# Side-chain chemistry at a minibinder interface with bacterial NADPH azoreductase

The site on bacterial NADPH azoreductase posed a problem of mixed chemistry. Its loops presented proline, histidine, leucine and phenylalanine beside helices bearing glutamate and lysine, so a binder had to accommodate nonpolar surface and charges of both signs.

Target sequence: MNENRIKILAISGSLRSNSSNTALVRAIANLSPKNIEFTIYNGLGDLPHFNPDIDIDDNEPPAVKDLRTQLKEADGVLLCTPEYANGVPGVLKNALDWIVSSGEFVNKPVAVISASPHPLGGEKAHASLLLTLNMVSAEVVEGGTLIIPFINLKLKEGVMDPGTAEDLKSVLHALIQAIRVH

Starting 72-residue minibinder: HINFGKGMTVDDLKEALDVMQRELNQGVDEAFLEAFMDFVEQGEEKFTDPEVQRRLAAFRRDVEAALRRHRQ

All structures were computed, and each change in binding was a model's prediction for that variant's interface, not a measurement. Each mutant was made from, and compared with, the current lead, initially the starting design. All mutations were in the binder.

## A16L and F32V

Together, A16L and F32V were predicted to impair binding severely. Ala16 in helix 1 had rested against target Pro119 and Leu120, and Phe32 in helix 2 against target Phe150, Leu153 and Lys154. The mutant could not be placed reliably, so crowding at one position could not be distinguished from lost packing at the other.

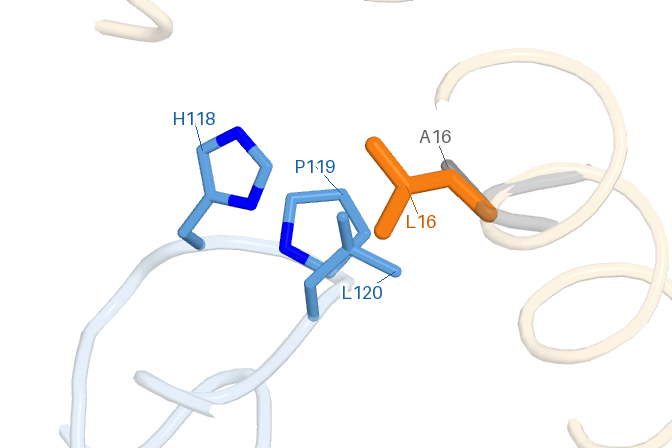
A16L overlaid on the earlier pose, with the old side chain gray, the new one orange, and target His118, Pro119 and Leu120 blue. The close-ups each come from a single predicted structure, whose polar contacts are dashed; the text goes by what most predictions agree on, which may be fewer bonds.

## A16Q

The calculation strongly disfavored A16Q. Again no reliable pose emerged, suggesting that the space beside target Pro119 and Leu120 could not accept a side chain much larger than alanine.

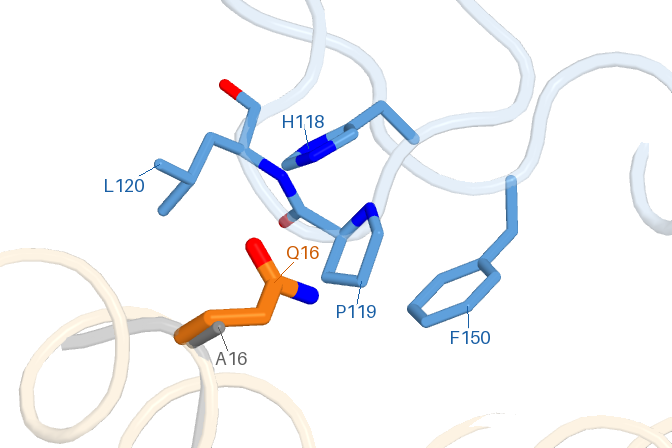
A16Q overlaid on the earlier pose, near target His118, Pro119, Leu120 and Phe150.

## E15D

E15D left predicted binding essentially unchanged. Glu15 in helix 1 had touched target Leu120 while lying near the negatively charged Glu123. The shorter aspartate gave up the leucine contact but preserved the pairing of like charges, and it was not kept.

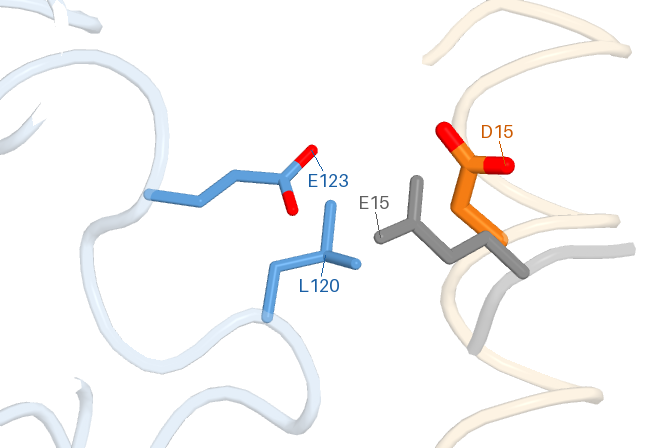
E15D beside target Leu120 and Glu123.

## E15R

E15R was predicted to improve binding greatly and became the current lead. Arginine formed a salt bridge with target Glu123, probably turning repulsion into attraction, although it lost the Leu120 contact. The backbone of binder Phe4 also gained a hydrogen bond to target His118.

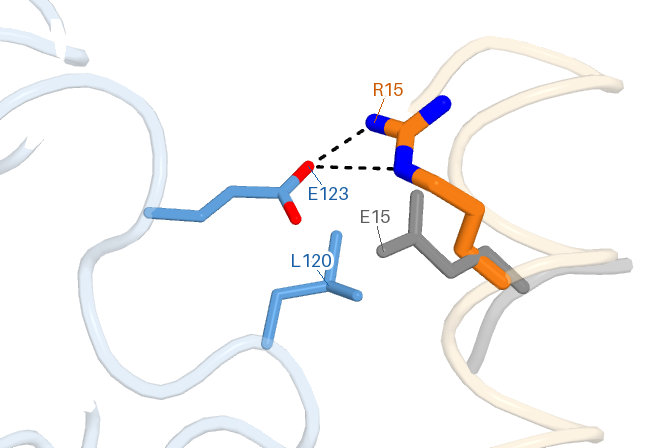
E15R beside target Leu120 and Glu123.

## R15P

R15P was heavily disfavored by the calculation. Proline lay against target Leu120, but the Glu123 salt bridge disappeared, as did the hydrogen bond from binder Phe4. Lacking a backbone amide hydrogen, proline may also have disturbed helix 1.

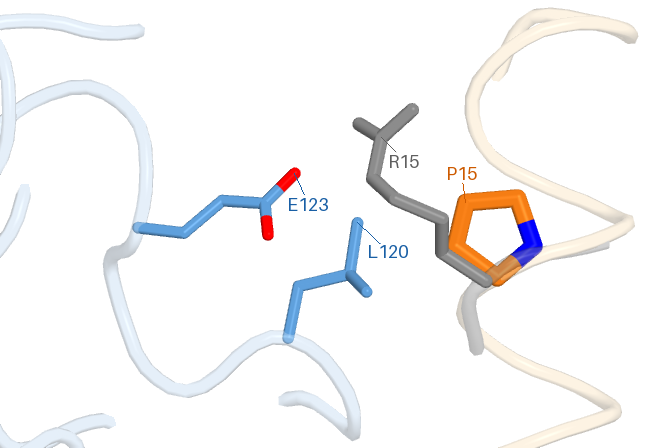
R15P beside target Leu120 and Glu123.

## A16S

A16S was predicted to impair binding. Serine kept the contact with target Pro119 but not Leu120, perhaps because its hydroxyl suited this nonpolar surface less well. In the binder's N-terminal loop, Ile2 reached Pro119 while Phe4 lost its contacts with target His118 and Pro119.

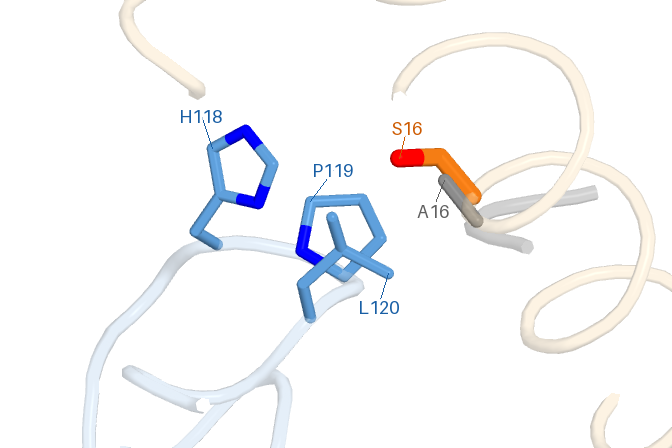
A16S near target His118, Pro119 and Leu120.

## D12S

The calculation disfavored D12S. Asp12 in helix 1 had contacted target Leu120 and formed a salt bridge with Lys124, whereas serine only grazed Leu120 and Glu123. Those interactions apparently outweighed the cost of holding an acid near Glu123.

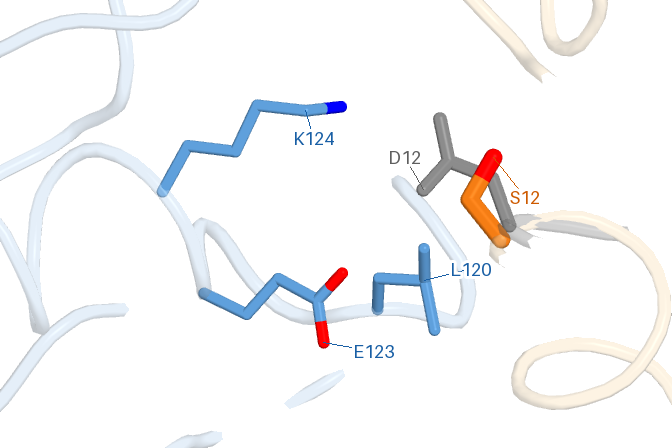
D12S near target Leu120, Glu123 and Lys124.

## G5V

G5V was favored by the calculation and joined E15R in the current lead. Neither residue at this loop position touched the target consistently, but the neighboring contacts changed. Binder Ile2 met target His118, binder Phe4 reached target Phe150, and the backbone hydrogen bond to His118 passed from Phe4 to Asn3. Valine, being less flexible than glycine, may have biased the loop toward this arrangement.

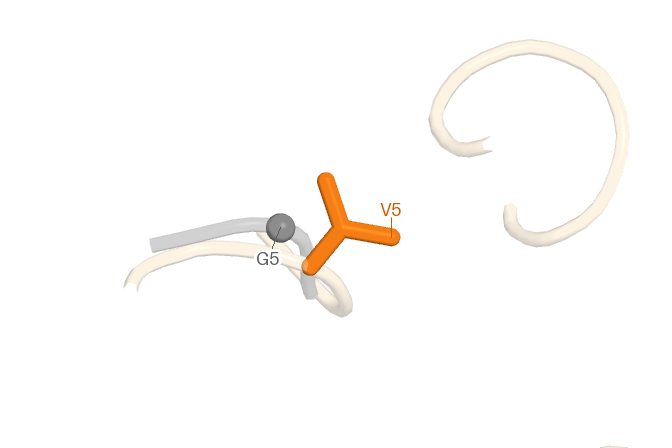
G5V, with no target residue close enough to be drawn.

## R15V

Predicted binding was impaired by R15V. Valine exchanged the salt bridge to target Glu123 for contact with Leu120. As with proline, nonpolar contact seemed a poor substitute for a complementary charge.

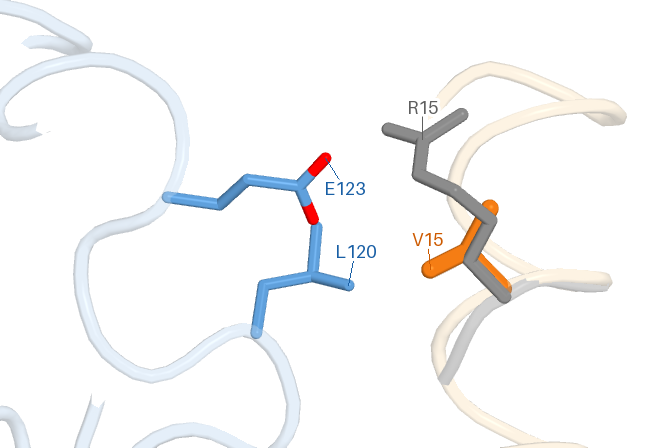
R15V beside target Leu120 and Glu123.

## H70V

H70V made no appreciable difference to the prediction and was not retained. Neither histidine nor valine at this helix 3 position made lasting contact with the target.

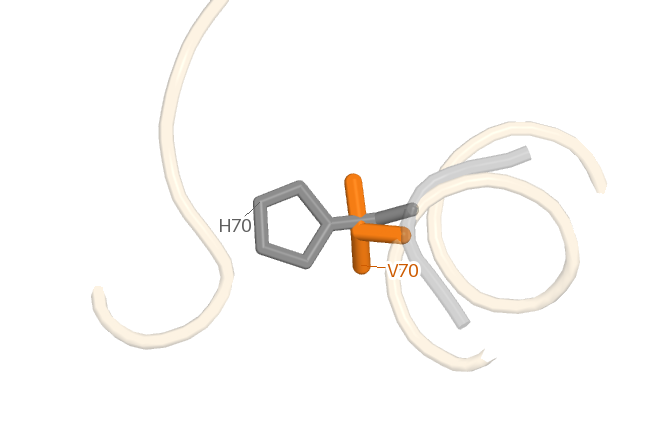
H70V, with no target residue within drawing range.

## F4V and M8R

Combining F4V with M8R was predicted to impair binding sharply. Phe4 had spanned target His118, Pro119 and Phe150, whereas valine engaged only His118. Met8, in the same loop, had touched target Leu120; arginine instead formed a salt bridge with Glu83 and a hydrogen bond with His118, but approached the positive Lys124. Binder Ile2 and Asn3 also lost their His118 contacts, and binder Asp12 its Leu120 contact. The new polar interactions apparently did not offset the losses, though neither mutation could be blamed alone.

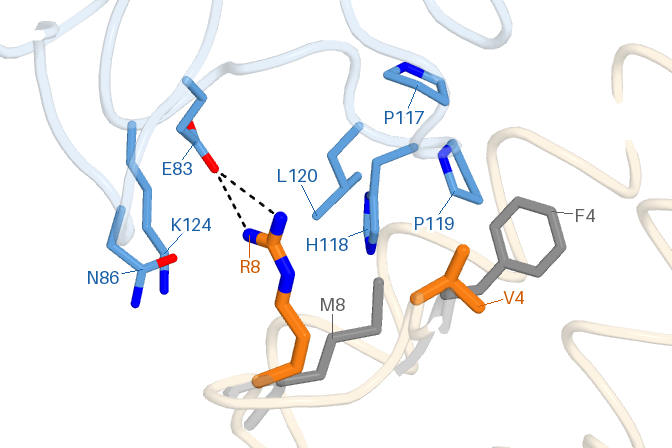
M8R and F4V among target residues including Glu83, His118, Pro119, Leu120 and Lys124.

## E23W and F36V

The pair E23W and F36V was strongly disfavored by the calculation. In helix 1, tryptophan replaced the salt bridge to target Lys154 with a packing contact, and binder Phe32 lost touch with that lysine. In helix 2, Val36 still reached target Phe150, presumably covering less of it than an aromatic ring had. Either mutation could have caused the decline.

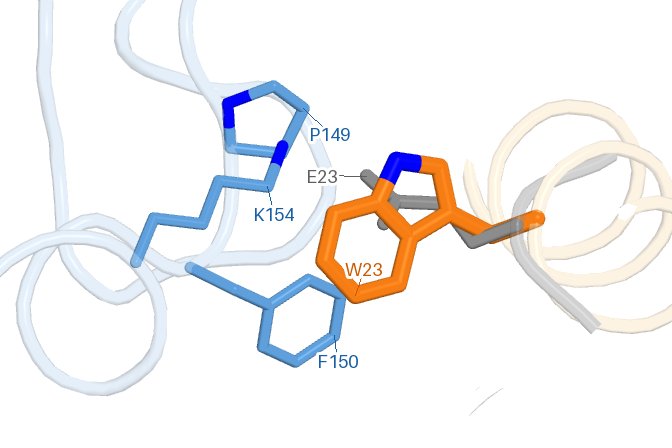
E23W near target Pro149, Phe150 and Lys154.

## A16S and E23M

A16S with E23M was predicted to improve binding, and both entered the current lead. Met23 gave up the salt bridge to target Lys154 and settled against Phe150, a suitable partner for a flexible nonpolar chain. Ser16 again contacted only target Pro119. Binder Arg15 gained a contact with target Leu120 as binder Met8 lost one, and binder Ile2 left target His118. Because A16S alone had been disfavored in an earlier lead, methionine was the likelier source of the gain, although it was never tested separately.

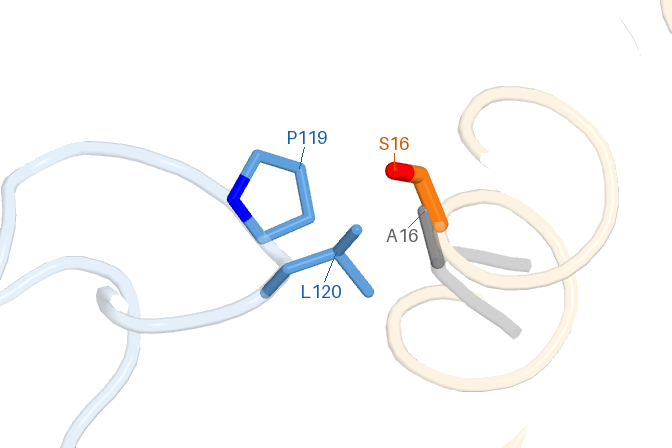
A16S beside target Pro119 and Leu120.

## I2L

The calculation was indifferent to I2L, which was not kept. Leucine preserved this loop position's contact with target Pro117 and added His118, while binder Ser16 reached target Leu120. The added contacts brought no evident benefit.

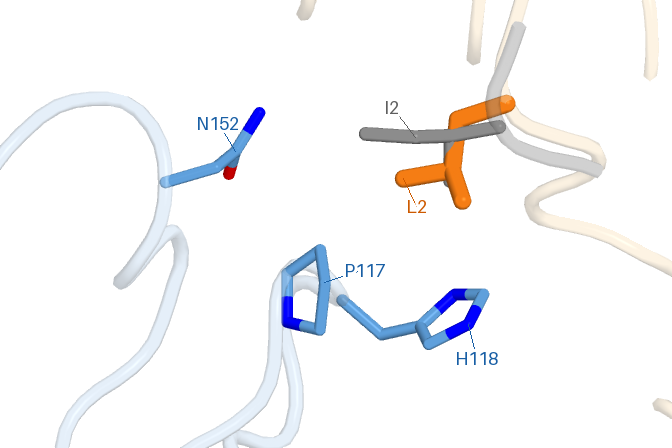
I2L near target Pro117, His118 and Asn152.

## A31D

Predicted binding stayed about the same with A31D, and the current lead stood. Ala31 in helix 2 had only brushed target Leu153 and Lys156; aspartate contacted the former and formed a salt bridge with the latter. The cost of removing water from the charges may have canceled their attraction.

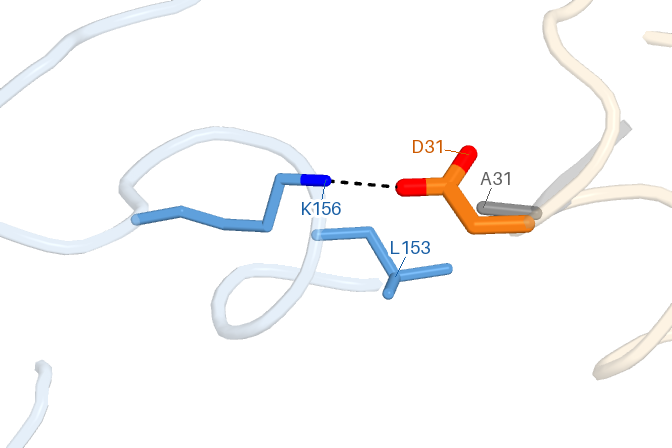
A31D beside target Leu153 and Lys156.

## F32V

On its own, F32V was predicted to impair binding. Valine retained target Leu153 but lost Phe150 and Lys154, suggesting that the ring's reach mattered. The hydrogen bond between binder Asn3 and target His118 also disappeared.

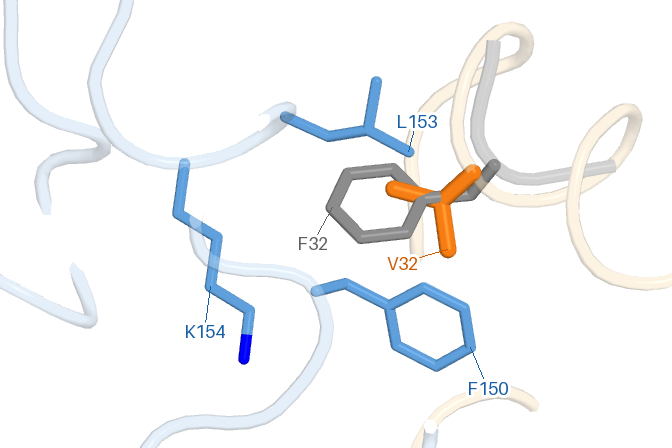
F32V near target Phe150, Leu153 and Lys154.

## F4V and M23L

The calculation heavily disfavored F4V paired with M23L. Leu23 maintained the contact with target Phe150. Val4, however, lost target Pro119 and Phe150 and took over the His118 hydrogen bond from binder Asn3. Both mutants containing F4V fared very poorly, which pointed to the missing ring without isolating it.

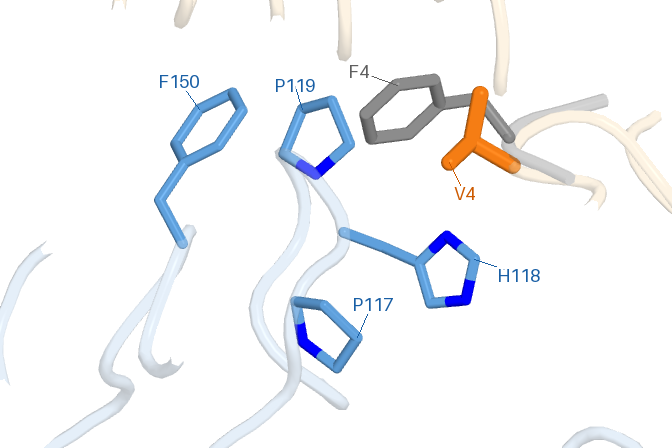
F4V near target Pro117, His118, Pro119 and Phe150.

## L13V and A31D

L13V together with A31D was neutral in the calculation, and neither was carried forward. Position 13 in helix 1 had no persistent target contact before or after. Asp31 again engaged target Leu153 and Lys156, and binder Ser16 touched target Leu120, with as little effect as A31D alone.

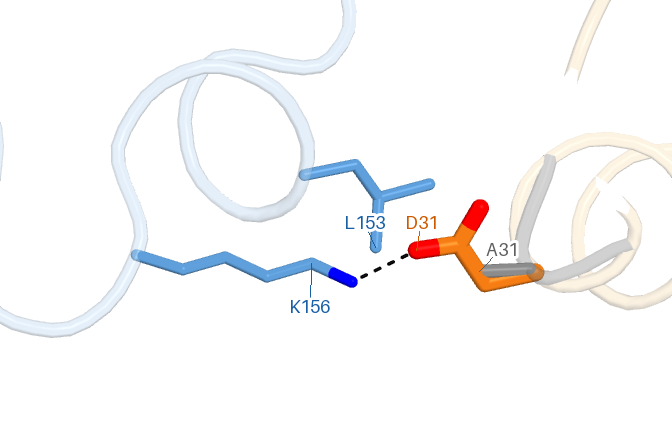
A31D in the double mutant, beside target Leu153 and Lys156.

## The design carrying G5V, E15R, A16S and E23M

The best design overall carried G5V, E15R, A16S and E23M. It was predicted to bind far better than the starting design, and its interface was modelled with confidence.

Final sequence: HINFVKGMTVDDLKRSLDVMQRMLNQGVDEAFLEAFMDFVEQGEEKFTDPEVQRRLAAFRRDVEAALRRHRQ

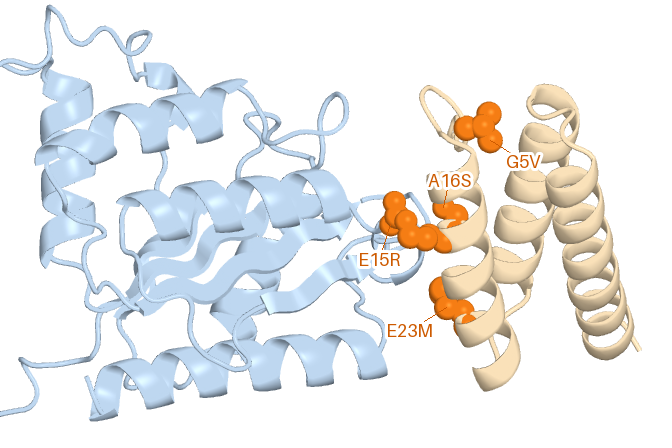
The final complex, with the target pale blue, the binder pale orange and the side chains that differ from the start as orange spheres.

The predictions favored broad nonpolar coverage of target Pro119 and Phe150. Binder Phe4 and Met20 contacted both, Phe39 covered Pro119, and Met23, Phe32 and Phe36 gathered around Phe150. Beside this patch, they favored complementary charges: an acid at binder position 12 for target Lys124, and arginine at position 15 for target Glu123. Valine was preferred to glycine at position 5, probably for shaping the loop that met target Pro117 and His118. Position 16 called for a small residue, either alanine or, alongside Met23, serine.

The predictions argued against bulk at position 16, against an acid, valine or proline at position 15, and against shrinking the interface phenylalanines to valine, a result isolated for Phe32 but only suggested for Phe4 and Phe36. Extra contacts from positions 2 and 31 offered no predicted advantage.